# Shaping a minibinder against Leptospira glutaredoxin

The starting design is a 93-residue minibinder that rests two helices and nearby loops against glutaredoxin from Leptospira.

Target sequence: MMKLYQFLTCPYCTYVRDEFSKLGLEAGKDFELVEASRGTAGREEVVQLGGLSQVPFLVDGDIKMYESRDIVDYVRTKLKTSKAQ

Starting design: SNALGLSDKEIKAFAKEYMKYQALVKSGKAKSFKDLEFSALDEEVEESIALKMSDRTYQKFEDKMLEAIFKNPSGADGEEDAIEIVKTIANNV

Predicted complex (target, then binder):
């Protein structure tokens, strides 16, 4: 299950969550929301895994990425490939 | 106008947060970057920020505002002063 490191009031995180919702994805079912505001364990994980203190951050197996636009594009492509099966 | 293309409404929203967080630092309630998070959550700005600048540019902008607050937690004397500070930071990200 892919993890989205984010926090509620982050504008870029809101964009990702809204786009995931438009794609029919449900938190807790299709992806995990990880709390990653400053000072949280999730933010420390983001820095350890990716090297930058920045959210949103996606982990999907070996794939790790910053940038809300790239995260949405990645997931859209992943869903197209899955539906084609 | 500024290099980030932020509107006056967006600058004002960040300036309000700037004043709030400056007060928390000045009173000792916020002691490091871990205690503060800019969100610019306001009905007027919430949709446009993600369309105007990359996540990385925004994070640099946020970090510079936090740096300014902790360097001088009495630097802004009211919202108009904070507007000037935020505009200056937006032009130098």
């Amino acid at each position: 299950m892919m993890k989205l490191y984010q926090f509620l009031t982050c504008p870029y995180c809101t964009y990702v969550r809204d786009e995931f919702s438009k794609l029919g994805l449900e938190a807790g079912k299709d992806f995990e929301l990880v709390e990653a505001s400053r000072g949280t364990a999730g933010r420390e994980e983001v820095v350890q895994l990716g090297g930058l203190s920045q959210v949103p951050f996606l982990v999907d197996g070996d794939i790790k990425m910053y940038e809300s636009r790239d995260i949405v594009d990645y997931v859209r492509t992943k869903l197209k490939t899955s539906k084609a099966q | 106008s500024n290099a980030l293309g932020l509107s006056d409404k967006e600058i004002k929203a960040f300036a309000k947060e700037y004043m709030k967080y400056q007060a928390l630092v000045k009173s000792g309630k916020a002691k490091s970057f871990k205690d503060l998070e800019f969100s610019a959550l306001d009905e007027e700005v919430e949709e446009s920020i993600a369309l105007k600048m990359s996540d990385r540019t925004y994070q640099k902008f946020e970090d510079k505002m936090l740096e300014a607050i902790f360097k001088n937690p009495s630097g802004a004397d009211g919202e108009e002063d904070a507007i000037e500070i935020v505009k200056t930071i937006a032009n130098n990200v």

All structures and outcomes here are computed, so they are plausible expectations that no measurement has confirmed.

The binder's Ile49 and Ala50 in helix 2, and Asp55 and Tyr58 in helix 3, gather around target Tyr12. Further along helix 3, Glu62 and Asp63 form salt bridges with target Arg38. Below, residues belong to the binder unless marked as the target's.

## Around target Tyr12 and Glu67

The mutant combining Leu36Pro, Met53Ala and Arg56Glu is a much poorer predicted binder than the starting design, which remains the current lead. Originally, loop residue Leu36 grazes target Arg38, while Met53 and Arg56 make backbone hydrogen bonds to target Tyr12 and Glu67, respectively. The mutant cannot be placed reliably. Proline may distort the loop, or the new glutamate may repel target Glu67.

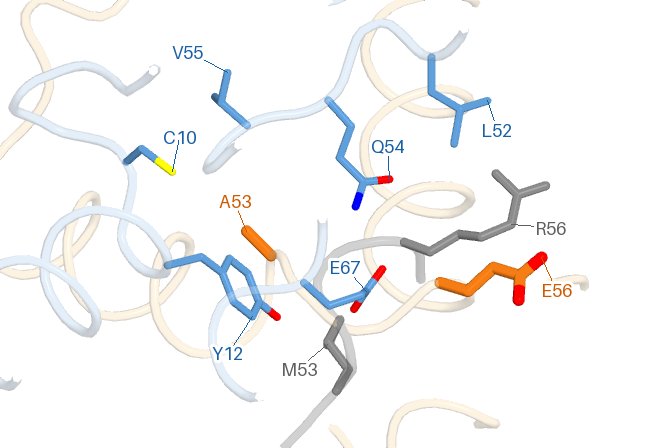
Arg56Glu and Met53Ala are overlaid on the earlier pose near target Tyr12, Gln54 and Glu67, with old side chains gray, new ones orange and target residues blue. In every panel, a dashed line is a polar contact in that particular model; the text counts only contacts that most of the models share.

Phe33Leu, Ala50Leu and Gln59Asn together give a better predicted binder, which becomes the current lead. Where Ala50 packs only against target Tyr12, the longer leucine also reaches target Pro11 and Tyr15, a surface suited to a nonpolar side chain. Leu33 settles against target Arg38, which phenylalanine only brushes. Asn59 keeps the contact with target Gln54 and adds hydrogen bonds to target Arg38 and the backbone of target Ser53. Any of these could contribute.

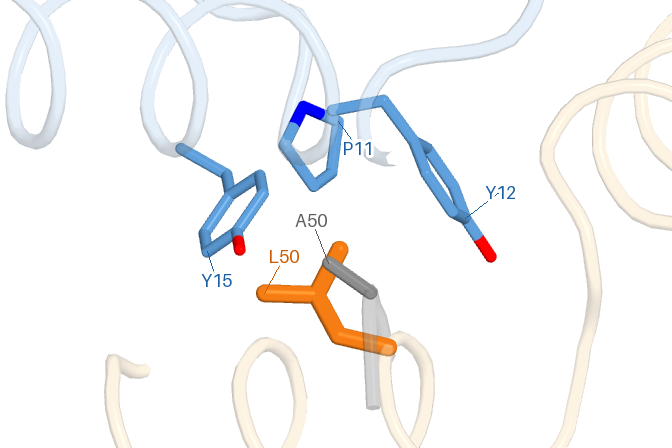
Ala50Leu is shown beside target Pro11, Tyr12 and Tyr15.

Introducing Ile49Phe, Asp55Trp and Asp63Tyr is predicted to be very harmful. In the current lead, Ile49 and Asp55 lie against target Tyr12, Asp55 hydrogen-bonds to target Ser68, and Asp63 pairs with target Arg38. No dependable arrangement emerges for the mutant, perhaps because bulky rings crowd the site and cannot replace the carboxylates.

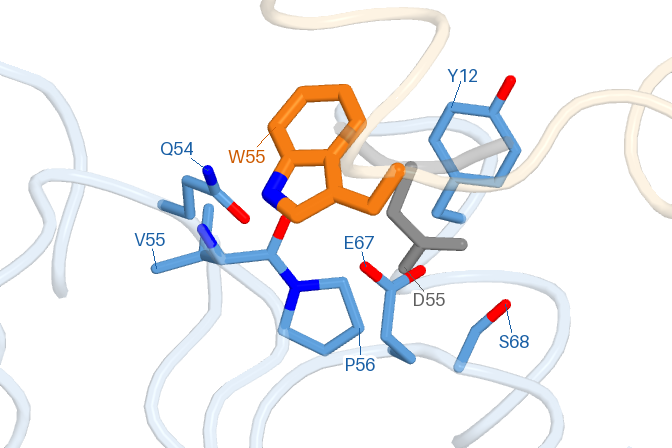
Asp55Trp appears among target Tyr12, Glu67 and Ser68.

Leu51Gly alone is predicted to be harmless, but brings no gain and is not adopted. This helix 2 leucine has no lasting target contact, and glycine only skims target Arg69, so the side chain appears dispensable.

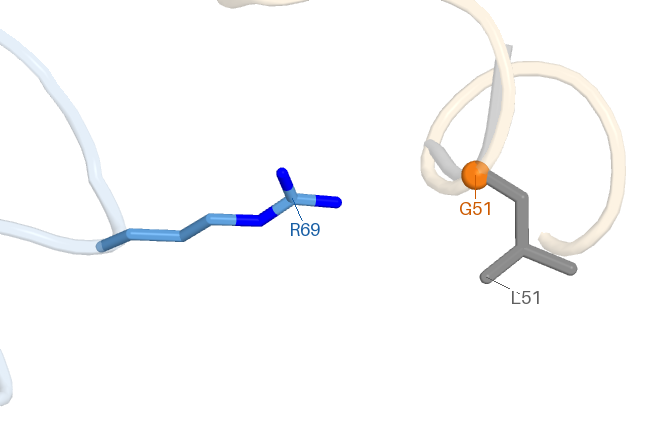
Leu51Gly is shown near target Arg69.

## The loop by target Phe7 and the neighbouring helices

With Leu33Gln, Glu37Ala and Tyr58Ile, the design is expected to be a far weaker binder. The replaced side chains rest on target Arg38, target Phe7, and target Pro11 and Tyr12, respectively. The mutant has no trustworthy bound position, possibly because several patches of packing change at once.

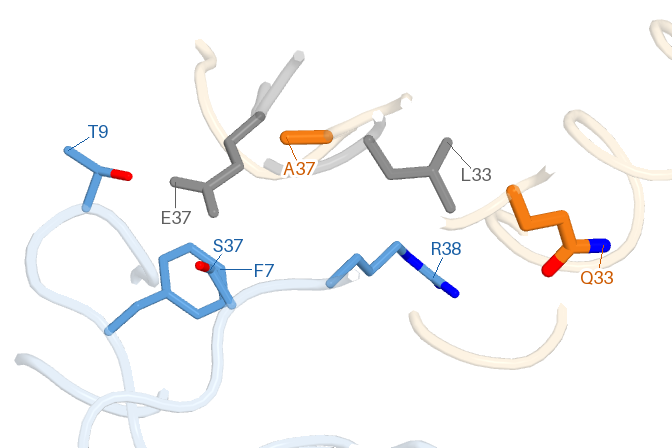
Glu37Ala and Leu33Gln appear with target Phe7, Thr9 and Arg38.

Asp55Ser by itself makes a much poorer predicted binder. Aspartate fits against target Tyr12 and Glu67 and hydrogen-bonds to both the side chain and backbone of target Ser68. With serine, the binder's placement becomes uncertain. The shorter, neutral side chain probably cannot reproduce those bonds, which seem to outweigh aspartate's closeness to the negative target Glu67.

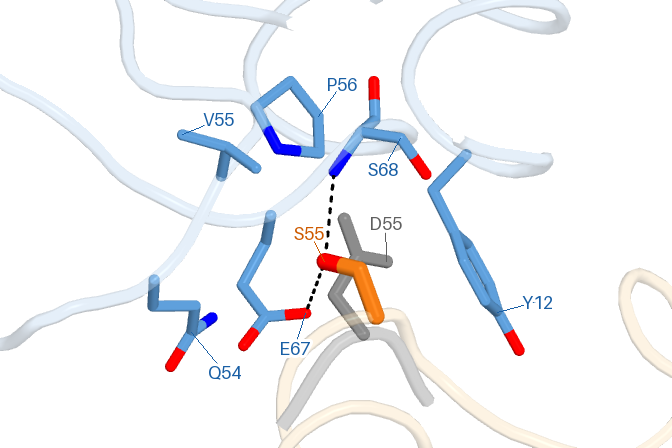
Asp55Ser is drawn with target Tyr12, Glu67 and Ser68.

Combining Leu33Phe, Glu37Gln and Leu50Ser is predicted to be strongly harmful. Gln37 touches target Phe7 as glutamate does, but Phe33 again only brushes target Arg38. Ser50 stays on target Tyr12 while losing target Pro11 and Tyr15. This supports the value of the leucines without separating their roles.

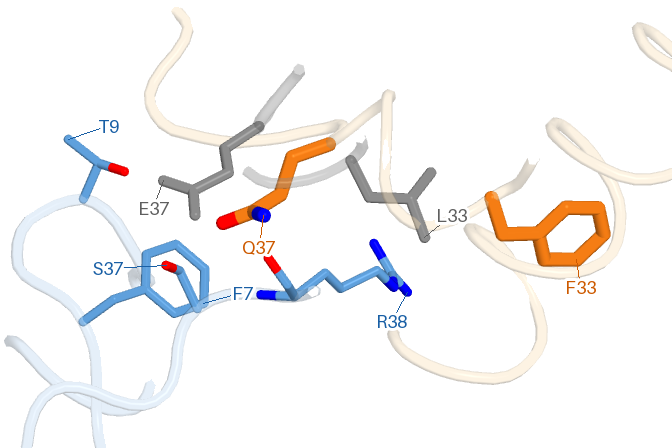
Glu37Gln and Leu33Phe are shown by target Phe7, Thr9 and Arg38.

The mutant carrying Glu46Met, Met53Ile, Arg56Gln and Glu62Tyr is expected to be a weaker binder. Position 46 still touches target Pro11, position 53 keeps its backbone bond to target Tyr12, and Gln56 gains one to target Glu67. Tyr62, however, gives up the salt bridge to target Arg38, a plausible cost alongside lost packing between Leu50 and target Pro11.

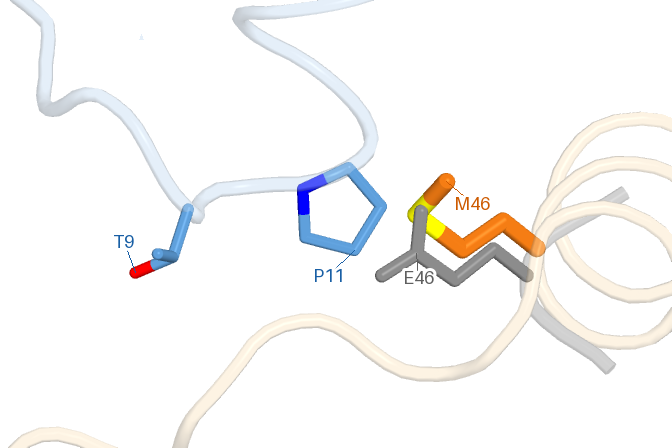
Glu46Met appears next to target Thr9 and Pro11.

Glu37Leu alone is predicted to be helpful and joins the current lead. Glutamate lies against target Phe7, whereas leucine makes no consistent contact, and Ser39 loses its hydrogen bond to target Thr9. The contacts do not explain this gain.

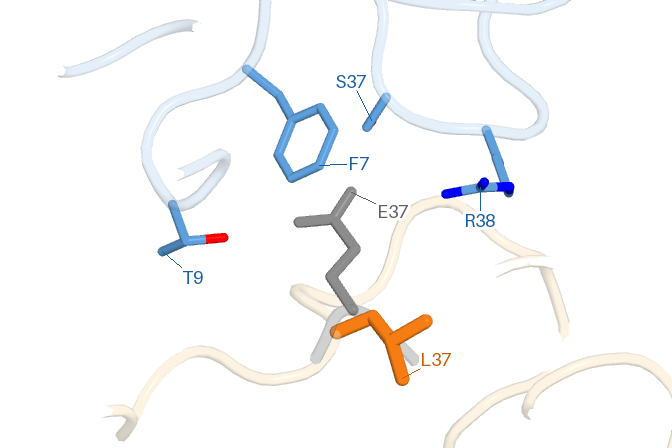
Glu37Leu is drawn with target Phe7, Thr9 and Arg38.

## Helix 3, from target Ser68 to Arg38

Leu51Phe, Asp55Glu and Tyr58Trp yield a far poorer predicted binder. Leu51 only skims target Arg69, but Asp55 bonds to target Ser68 and Tyr58 covers target Pro11 and Tyr12. The mutant finds no reliable fit. Glutamate preserves charge and tryptophan preserves aromatic character, so their extra size may be the difficulty.

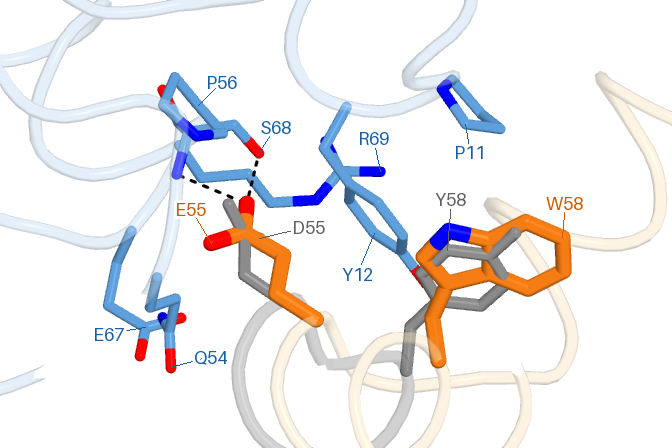
Asp55Glu and Tyr58Trp appear among target Pro11, Tyr12, Glu67 and Ser68.

Together, Glu62Leu, Asp63Lys and Leu66Gln are predicted to be very harmful. The original residues all engage target Arg38, the acids through salt bridges and leucine through packing. None of the replacements holds a contact, and Asn59 also loses its bonds to the target. Turning an acidic patch positive likely disfavors the arginine.

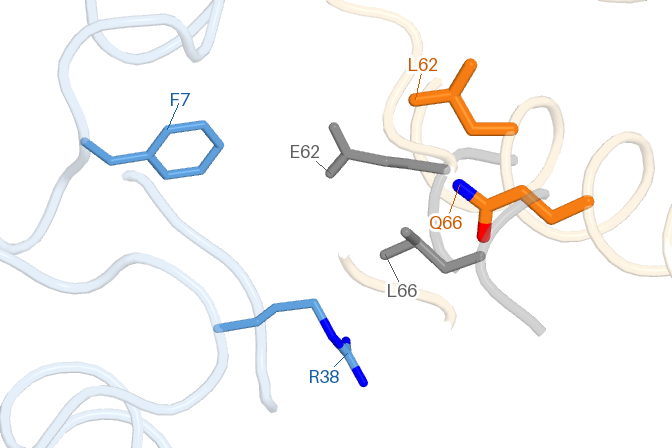
Glu62Leu and Leu66Gln are shown with target Phe7 and Arg38.

A mutant with Ile49Val, Leu51Asp, Asp55Glu and Asp63Tyr is expected to be a much weaker binder. Its bound position is too uncertain to read new contacts. Likely costs include less packing from position 49 on target Tyr12, disturbed bonds from position 55 to target Ser68, and removal of the Asp63 salt bridge to target Arg38.

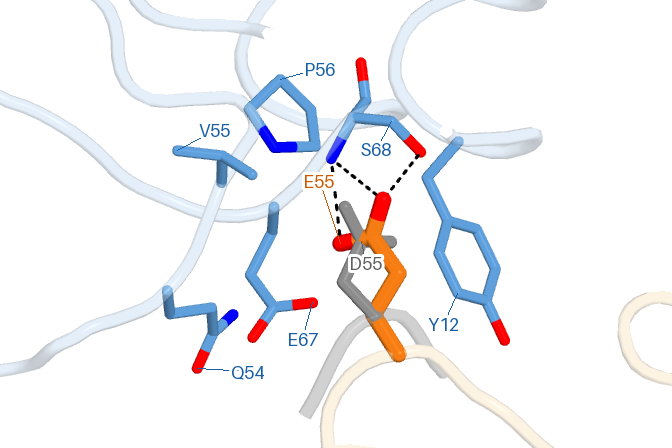
Asp55Glu is drawn beside target Tyr12, Glu67 and Ser68.

## The rim and the scaffold behind it

Asp42Pro, Glu47Gln, Leu51Gly and Glu84Asp produce a better predicted binder and are all carried forward. Only position 51 reaches the target, grazing its Arg69 before and after. Elsewhere, Leu37 now meets target Phe7 and the Asn59 backbone bonds to target Arg38, while Ser39 leaves target Thr9. The benefit may be indirect, and Leu51Gly made no difference on its own earlier.

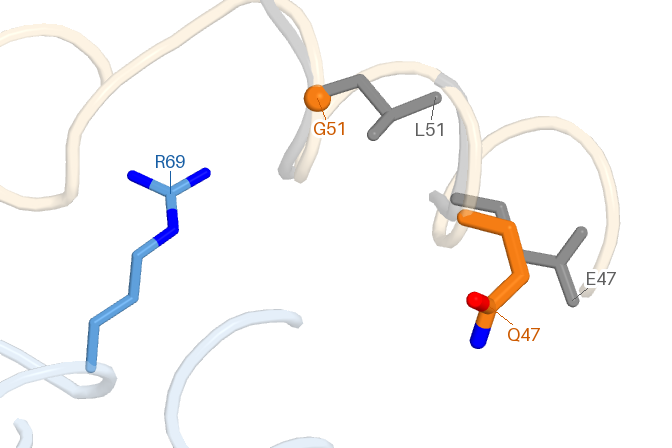
Leu51Gly and Glu47Gln appear with target Arg69.

Adding Glu17Asp, Tyr21Asn and Asn91Asp is predicted to be helpful, and this mutant becomes the current lead. These positions in helices 1 and 4 have no persistent target contact before or after, and Leu37 loses its packing on target Phe7. The contacts offer no reason for the improvement.

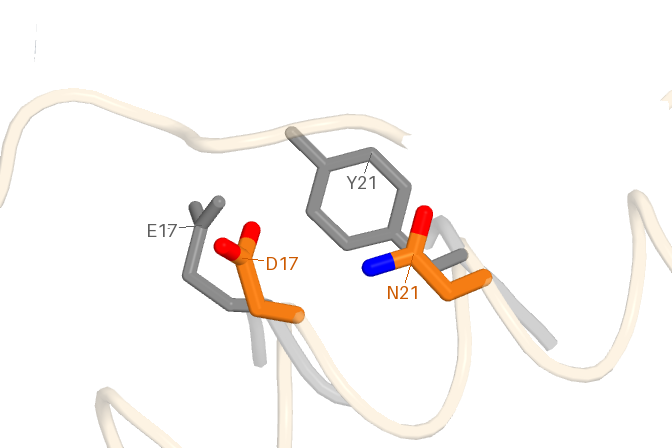
Glu17Asp and Tyr21Asn are shown with no target residue close enough to draw.

## Against target Thr9, Pro11 and Tyr12

The combination of Phe38Ala, Ser54Thr and Tyr58Glu is a much poorer predicted binder. Loop residue Phe38 lies on target Phe7 and makes a backbone bond to target Thr9, whereas alanine merely packs against that threonine. Position 54 remains marginal. Glu58 keeps target Tyr12 but loses target Pro11, so the loss of either binder ring could matter.

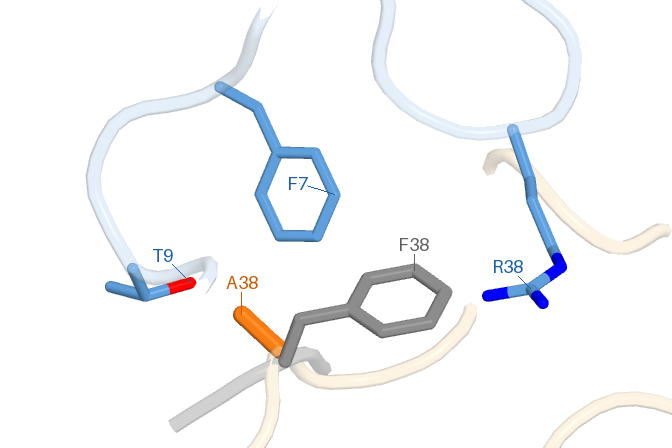
Phe38Ala is drawn near target Phe7, Thr9 and Arg38.

With Tyr58Ile alone, the design is expected to be a far weaker binder. Isoleucine still touches target Tyr12 but misses target Pro11. Hydrogen bonds from Phe38 to target Thr9 and from Asn59 to target Arg38 also disappear, suggesting that the tyrosine helps seat the wider interface.

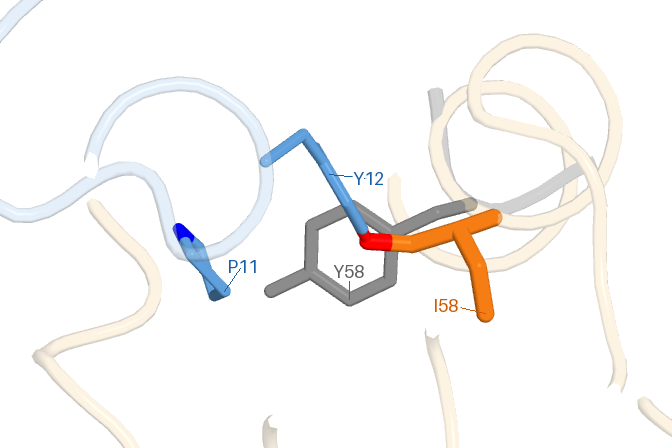
Tyr58Ile appears beside target Pro11 and Tyr12.

## The whole interface

The best design carries Glu17Asp, Tyr21Asn, Phe33Leu, Glu37Leu, Asp42Pro, Glu47Gln, Ala50Leu, Leu51Gly, Gln59Asn, Glu84Asp and Asn91Asp. It is a far better predicted binder than the start, with a confidently modelled interface.

Final design: SNALGLSDKEIKAFAKDYMKNQALVKSGKAKSLKDLLFSALPEEVEQSILGKMSDRTYNKFEDKMLEAIFKNPSGADGEEDAIDIVKTIADNV

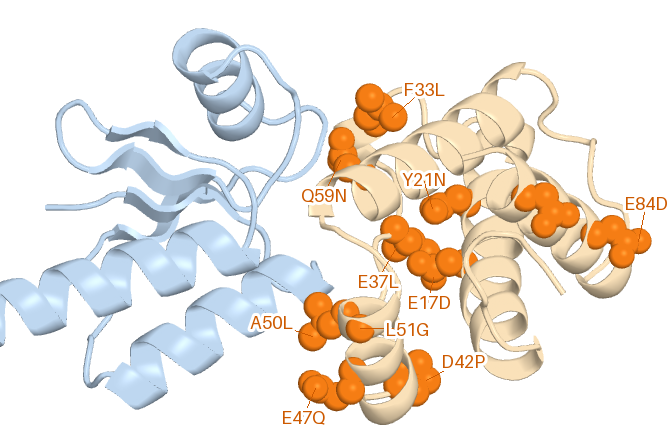
The final complex shows the target in pale blue and the binder in pale orange, with side chains that differ from the start as orange spheres.

The predictions most clearly favor two binder residues, each tested by a single substitution: Asp55, a short carboxylate that bonds to target Ser68, and Tyr58, a ring spanning target Pro11 and Tyr12. Grouped substitutions also point to nonpolar Ile49 and Leu50 around target Tyr12, and aromatic Phe38 against target Phe7. Around target Arg38, they favor acids at 62 and 63, a hydrogen-bonding asparagine at 59, and leucines at 33 and 66.

Position 51 needs no side chain, and position 37 needs no charge. The predictions argue against changing the size or chemistry of 55 and 58, putting a small polar residue at 50, or stripping the negative charge that faces target Arg38.